# Side-chain changes in a minibinder for a DUF6197 protein

The target is a DUF6197 family protein from Streptomyces, possibly a single domain of it. Its binding site is mostly helical, mixes hydrophobic and charged side chains, and is bordered by loops.

Target sequence: MAPDEVLRKAATIIDRDGHNKYGSFAWPPPGDPNADSARIQPVEEAGRSAPVSATGAIERAAWGTVMEFALSTPNFDAQYAQCLQAQNYFLRWVRRNCAIWDVSSWNDDRDTTAEDVARALRQAARDWPAWSAAARA

The starting binder has 76 residues: MSLPEVFVMRAKEMVARPVGVGGMSLENKRRLAEAIEAFERGEIDEPELIAIVKAVRLSYKRDLERQYEELQRRRR

Computed backbone of the complex, before any changes:
């Protein structure tokens, strides 16, 4: 997958699974983790389906889960370069278009909404052909 | 553009997570912080930094699995 395809898929993942701040994926679920609950979501399930940060969404788009759980799977190395290429491109895009040095700071910014993240991922995907062409020129 | 920049960004993000449920152990935070500093001083190279970051992320996965099991046990 080229960076634009990965980033479009990541945007769809944000829309589908929700957005998370202060971590690549939401775990434990919101609320008091010590509450007398019948069950807490298993953490590996959260990696696959819980709300994600922008970075978590890119990882889920590439590996089906976040890096922490992808590291022990046989397809980690197969999608590794594609995931990192997309992450690196999106880092450059955020620096240029959002004037924030890193993706996690932008993702966690109080004013950055789930809609902003999905829109940015799609805008970065739309900009990829021009970016790629300019790099070759 | 360098591959380590993505890994350093992700490592710093993990160090910044709060201690507690869903968080990283103090030992793993120290391992990441030491690796980042060593890389920035030129004491370790890019492959060494990547290997350390991968090892700490696996350890963090195991930490989360232990936290999950503890939460399930305390429910009883």
């Amino acid at each position: 997958m080229a960076p634009d395809e990965v980033l479009r898929k990541a945007a769809t993942i944000i829309d589908r699974d929700g957005h998370n701040k202060y971590g690549s994926f939401a775990w434990p679920p919101p609320g008091d983790p010590n509450a007398d609950s019948a069950r807490i979501q298993p953490v590996e399930e959260a990696g696959r389906s819980a709300p994600v940060s922008a970075t978590g969404a890119i990882e889920r788009a590439a590996w089906g889960t976040v890096m922490e759980f992808a590291l022990s799977t046989p397809n980690f190395d197969a999608q590794y370069a594609q995931c990192l290429q997309a992450q690196n491109y999106f880092l450059r895009w955020v620096r240029r278009n959002c004037a924030i040095w890193d993706v996690s700071s932008w993702n966690d910014d109080r004013d950055t909404t789930a809609e902003d993240v999905a829109r940015a991922l799609r805008q970065a995907a739309r900009d990829w052909p021009a970016w790629s062409a300019a790099a070759r020129a | 553009m360098s591959l380590p920049e993505v890994f350093v960004m992700r490592a710093k993000e993990m160090v910044a997570r709060p201690v507690g449920v869903g968080g990283m152990s103090l030992e793993n935070k120290r391992r990441l912080a030491e690796a980042i500093e060593a890389f920035e001083r030129g004491e370790i190279d890019e492959p060494e930094l990547i290997a350390i970051v991968k090892a700490v992320r696996l350890s963090y996965k195991r930490d989360l699995e232990r936290q999950y099991e503890e939460l399930q046990r305390r429910r009883r």

All structures and binding effects here are computed, so however reasonable they look, none has been measured.

The binder meets the target mainly through helices 1 and 3. Each step changes the template, meaning the best design so far, and is compared with it. Changes always refer to binder residues.

## Step 1: M1L, E13N, M14Y, Y60Q

This variant is predicted to bind more weakly. In the template, Glu13 rests on target Ser104, Tyr60 lies against target Glu68, Met14 grazes that same glutamate, and Met1 has no lasting contact. The variant has no reliable pose, so we cannot tell which change does the harm.

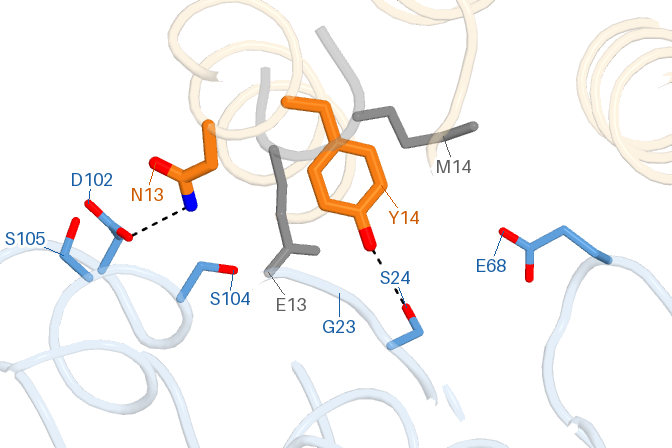
E13N and M14Y near target Glu68 and Ser104, with old side chains in gray, new ones in orange and target residues in blue. Each close-up shows one of several predicted models, with close polar atoms joined by dashes; some don't hold up in repeat predictions, and the text doesn't count them.

## Step 2: P4A, E13R, L49F, R57F

The design is predicted to bind much more tightly and becomes the template. In helix 3, Arg57 forms salt bridges with target Glu59 and Glu68; Phe57 gives these up and sits against target Met67, Glu68 and Leu71. A ring plausibly suits this partly hydrophobic patch.

In helix 1, Arg13 adds a hydrogen bond to target Ser104, and Ala4 brushes target Tyr80. Position 49 stays clear of the target. No single change can take the credit.

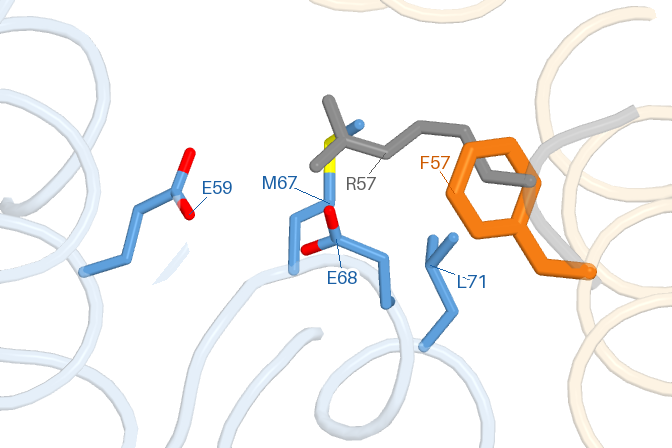
R57F beside target Glu59, Met67, Glu68 and Leu71.

## Step 3: L3Y, G22R, F57R

Much weaker binding is predicted, with no dependable pose. The changes replace Leu3, which nestles against target Ala81, Leu84 and Gln85, the loop residue Gly22, and the newly introduced Phe57. Losing the ring may matter, but so may the added bulk at positions 3 and 22.

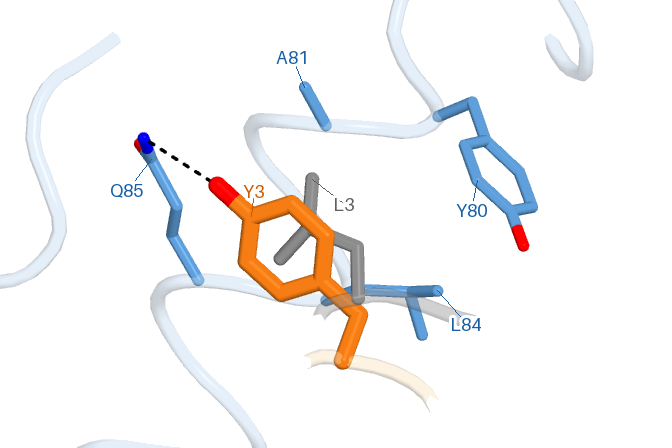
L3Y among target Tyr80, Ala81, Leu84 and Gln85.

## Step 4: L3M, Y68F

These conservative changes are predicted to weaken binding. Met3 keeps the partners of Leu3, and Phe68, like Tyr68, lies on target Trp27, Ile40, Gln41 and Pro42. The losses appear elsewhere: binder Phe7 leaves target Leu71 and Phe76, and Arg13 loses its hydrogen bond. Similar side chains can evidently disturb distant contacts.

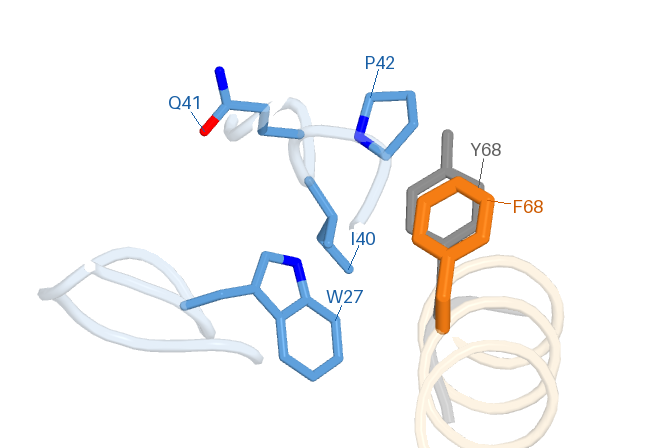
Y68F against target Trp27, Ile40, Gln41 and Pro42.

## Step 5: K54F, F57R, K61T

This combination is predicted to bind far more weakly and cannot be placed with confidence. In the template, Lys54 pairs with target Asp77 and Lys61 with target Glu44. Removing both salt bridges along with the Phe57 ring probably strips too much from helix 3.

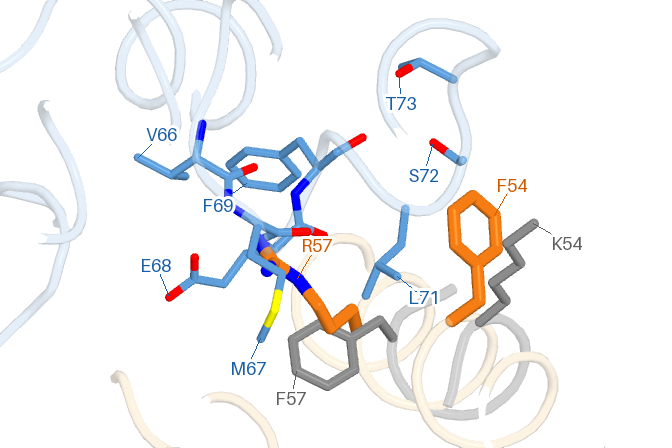
K54F and F57R, laid onto the template's pose, near target Met67, Glu68, Phe69 and Leu71.

## Step 6: V21R, L58A

The pair is predicted to bind more tightly, and both changes are kept. Arg21, in the binder's loop, touches target Pro28 just as Val21 does. Position 58 in helix 3 has no stable contact as either leucine or alanine. The contacts leave this gain unexplained.

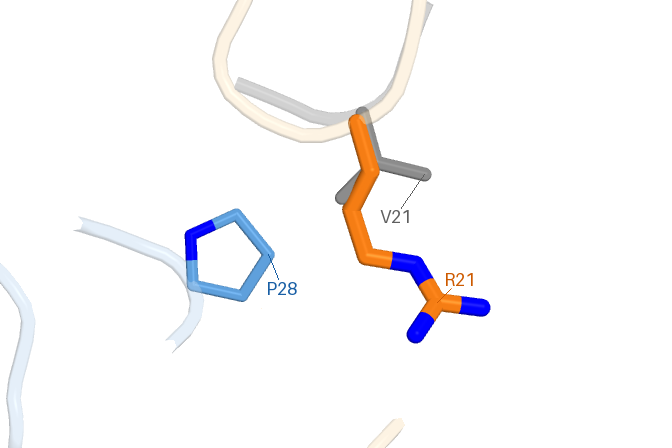
V21R next to target Pro28.

## Step 7: R21Q, E65Q

Here the prediction is weaker binding. Gln65 removes a like-charge pairing between Glu65 and target Glu44, which might be expected to help. However, Gln21 gives up target Pro28 and only skims target Trp27. That loss may outweigh the relief, despite new hydrogen bonds from binder Arg17 and Gln67.

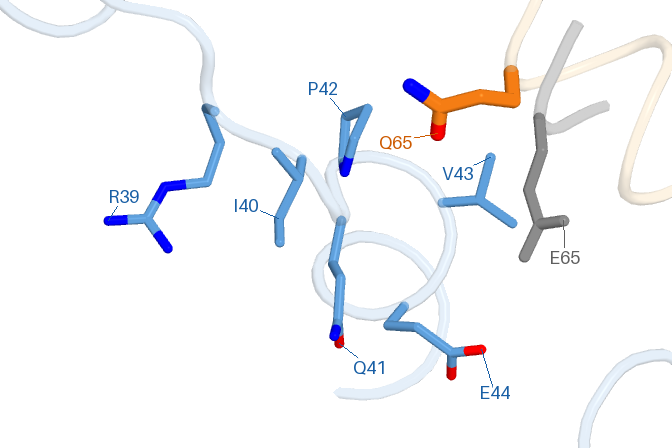
E65Q near target Val43 and Glu44.

## Step 8: V6I, Y60R

The variant is predicted to bind much more weakly. Ile6 keeps the contacts of Val6 with target Leu84 and Asn88, and Arg60 adds a salt bridge to target Glu68. Meanwhile, binder Phe7 loses target Leu71 and Phe76. The larger Ile6 may unsettle helix 1, or Tyr60 may be missed; either way, an extra salt bridge guarantees nothing.

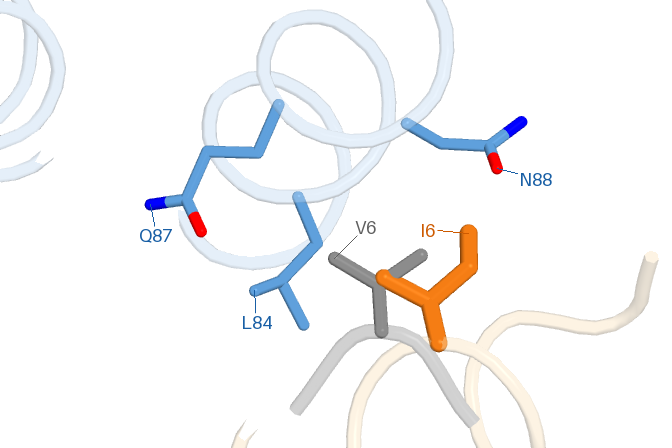
V6I beside target Leu84, Gln87 and Asn88.

## Step 9: R10Q, L64K, Y68R, L71M

Predicted binding is far weaker, and the pose shifts. Arg10 bridges target Glu59 and Glu68, whereas Gln10 settles against target Met67, Phe76 and Tyr80. Binder Leu3 loses its packing.

In helix 3, Lys64 loses the contact Leu64 makes with target Phe69, and Arg68 brings its charge close to target Arg39. Met71 keeps its neighbors and adds target Pro28. The likely costs are the lost salt bridges and the charges placed on a hydrophobic surface.

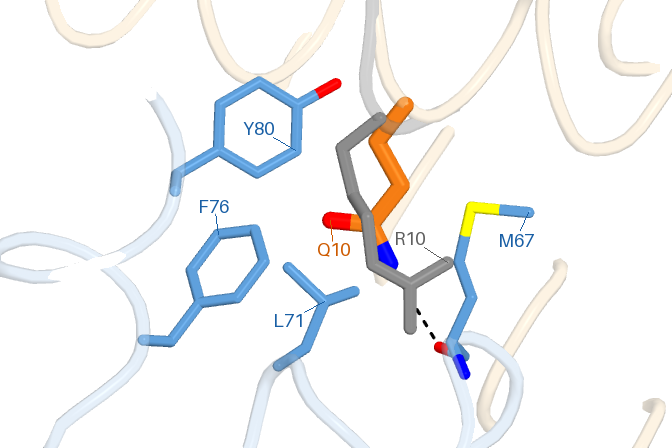
R10Q, with the old binder laid onto the new pose, near target Met67, Leu71, Phe76 and Tyr80.

## Step 10: F7D, R10S

These two changes are predicted to weaken binding sharply, and no trustworthy pose emerges. Phe7 ordinarily fits against target Met67, Leu71 and Phe76, a poor environment for a carboxylate. Serine is short and uncharged, so it cannot replace the salt bridges of Arg10. Helix 1 probably loses two anchors at once.

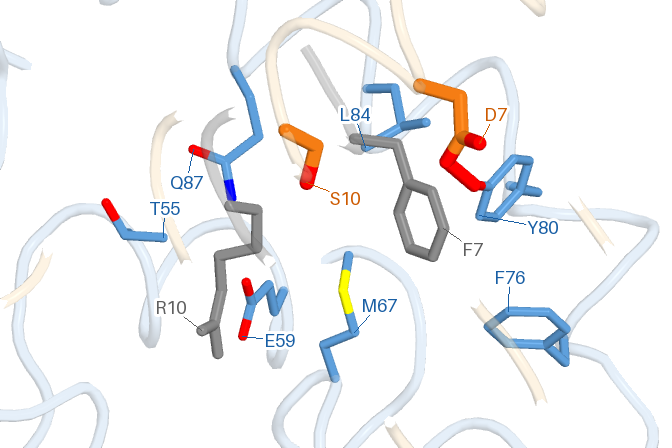
F7D and R10S facing target Glu59, Met67, Phe76 and Tyr80.

## Step 11: M1N, F7Y, R21Y

The design is predicted to bind far more weakly. Asn1 hydrogen-bonds to target Arg92 where Met1 bonds to target Asn88, and Tyr21 stays on target Pro28. Tyr7 keeps target Met67 but trades Leu71 and Phe76 for Leu84. Its hydroxyl may fit poorly in this hydrophobic spot, though the change is not tested alone.

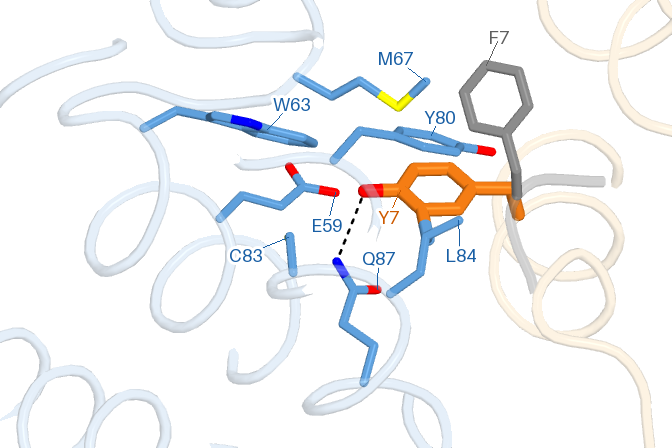
F7Y among target Glu59, Met67, Tyr80 and Leu84.

## Step 12: L3N, M9L, M14D

Weaker binding is predicted for this set. Of the partners of Leu3, Asn3 retains only target Leu84. Leu9 preserves the contact with target Leu91, while Asp14 puts a negative charge near target Glu68. Repulsion is one possible cause; another is that binder Phe7 and Val53 both lose target Leu71.

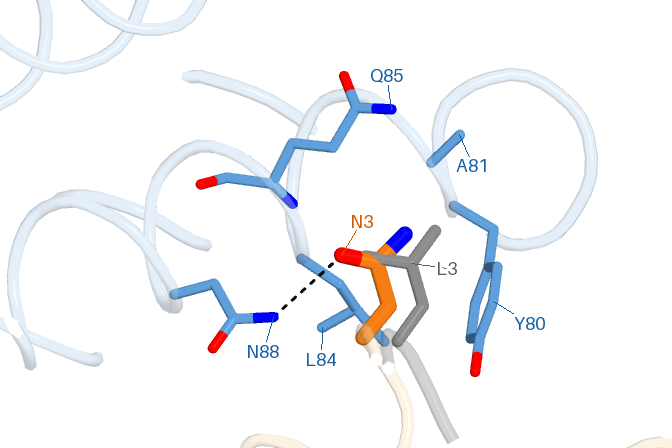
L3N near target Ala81, Leu84 and Gln85.

## Step 13: L3G, F57W, K61H, L64M

This variant is predicted to bind much more weakly. Gly3 hardly reaches target Leu84, Trp57 loses target Met67, and Met64 loses target Phe69. His61 gains a hydrogen bond to the backbone of target Glu68 but forfeits the salt bridge to target Glu44. The many small losses probably add up.

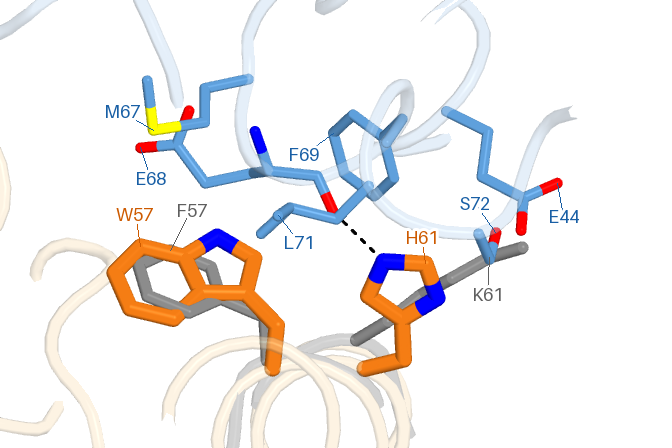
F57W and K61H beside target Glu44, Met67, Glu68, Phe69 and Leu71.

## Step 14: L3D, A11L, K54R

The result is predicted to bind more tightly and becomes the template. Leu11 reaches target Met67, which Ala11 does not. Arg54 keeps the salt bridge to target Asp77 and adds a hydrogen bond to the backbone of target Leu71, although it no longer touches target Phe76.

Asp3 contacts only target Leu84, so leucine is not essential there. The additions at positions 11 and 54 are plausible sources of the gain.

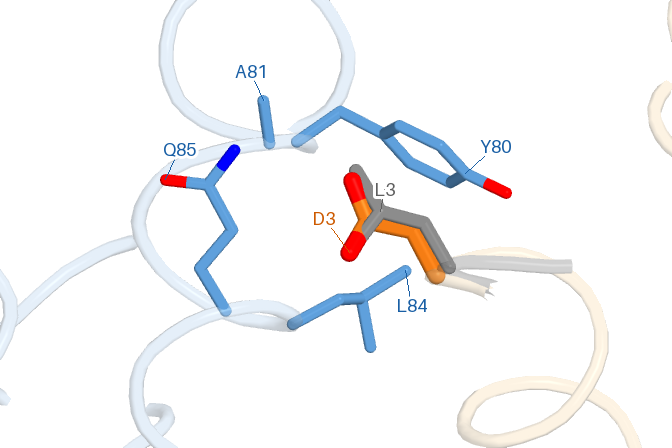
L3D near target Tyr80, Ala81, Leu84 and Gln85.

## Step 15: R17S, R54Y, F57Y, Y68W

Binding is predicted to be much weaker. Ser17 loses the light touch of Arg17 on target Tyr22 and Gly23. Tyr54 hydrogen-bonds to target Asp77 but lacks the charge for a salt bridge. Tyr57 keeps the partners of Phe57, and Trp68 exchanges target Gln41 for a hydrogen bond to the backbone of target Ile40. The lost charge pair is a reasonable suspect, though not an isolated one.

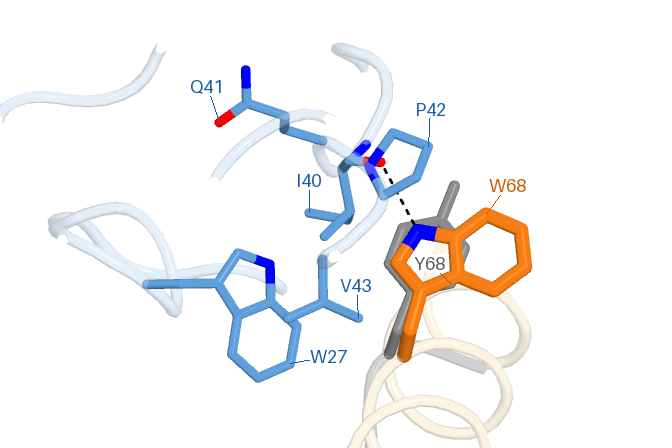
Y68W against target Trp27, Ile40, Gln41 and Pro42.

## Step 16: R54V, R75F

Together these are predicted to bind more weakly. Val54 still touches target Leu71 but loses both the hydrogen bond and the salt bridge of Arg54. Near the end of helix 3, Phe75 rests on target Pro33 and Asn34 instead of bonding to the backbone of target Ala38. Packing apparently does not repay the lost polar contacts.

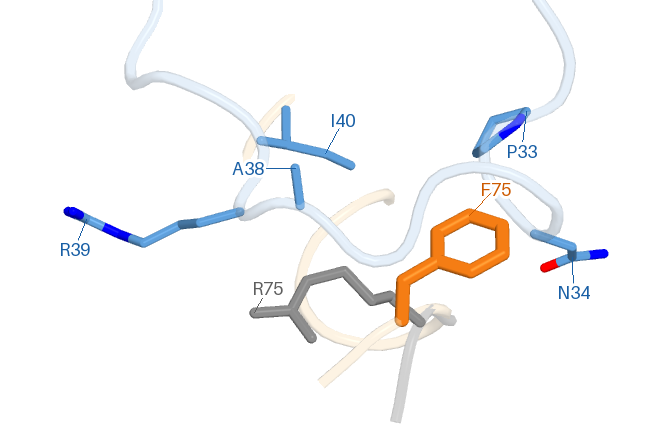
R75F near target Pro33, Asn34 and Ala38.

## Step 17: M14E, M24L

The variant is predicted to bind more tightly, and both changes are carried forward. Glu14 replaces packing on target Glu68 with a like-charge approach, and loop position 24 makes no steady contact before or after. Neither explains the gain directly, though binder Arg17 now bonds to the backbone of target Tyr22 and Val6 regains target Leu84. An acid at position 14 is therefore tolerable, which casts doubt on repulsion as the explanation for step 12.

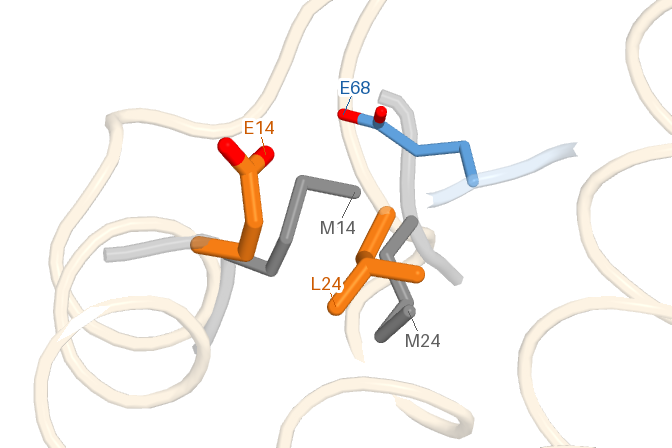
M14E and M24L, with target Glu68.

## Step 18: V6S, R75N

This pair is predicted to bind more weakly. Ser6 forms hydrogen bonds with target Asn88 but leaves target Leu84, as does binder Asp3. Asn75 only grazes target Ile40, on which Arg75 rests. The new hydrogen bonds seem a poor exchange for the lost hydrophobic contact.

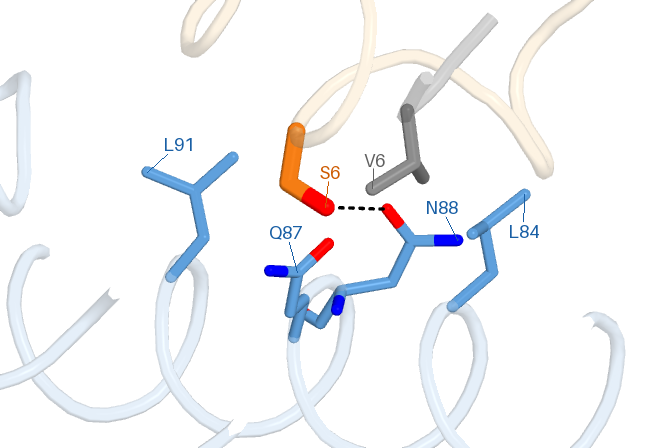
V6S among target Leu84, Gln87, Asn88 and Leu91.

## The final design

The best design comes from step 17 and combines the changes of steps 2, 6, 14 and 17. It is predicted to bind far more tightly than the starting binder, with a confidently modelled interface.

Final sequence: MSDAEVFVMRLKREVARPVGRGGLSLENKRRLAEAIEAFERGEIDEPEFIAIVRAVFASYKRDLERQYEELQRRRR

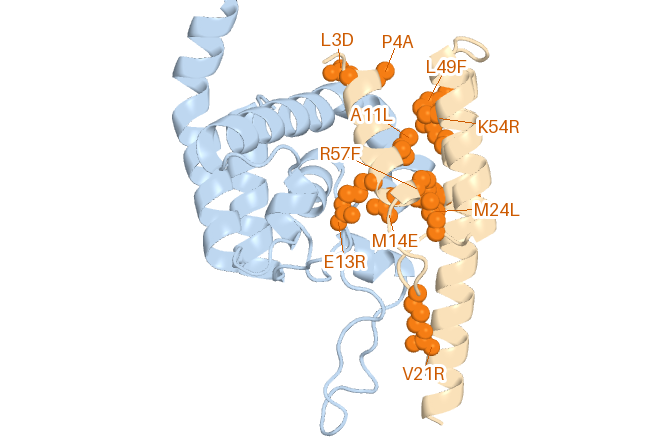
The whole final complex, with the target in pale blue, the binder in pale orange and side chains that differ from the start as orange spheres.

## What this target wants from a binder

The predictions favor hydrophobic side chains around target Met67, Leu71, Phe76 and Leu84, supplied by binder Val6, Phe7, Leu11 and Phe57. Further along helix 3, binder Tyr60, Leu64 and Tyr68 cover a second patch that includes target Phe25, Trp27, Ile40, Val43 and Phe69.

They also favor long, positively charged side chains facing the target's acids. Binder Arg10 pairs with target Glu59 and Glu68, Arg13 with Asp108, Arg54 with Asp77, and Lys61 with Glu44. Positions 3 and 14 can accept an acid, and Arg21 is retained against target Pro28.

The modelled results argue against removing those positive charges, adding polar groups at positions 6 and 7, replacing Phe57, or putting charge at positions 64 and 68. Since every step combines changes, these preferences are inferences, best supported where they recur, as at positions 7, 10, 54 and 57.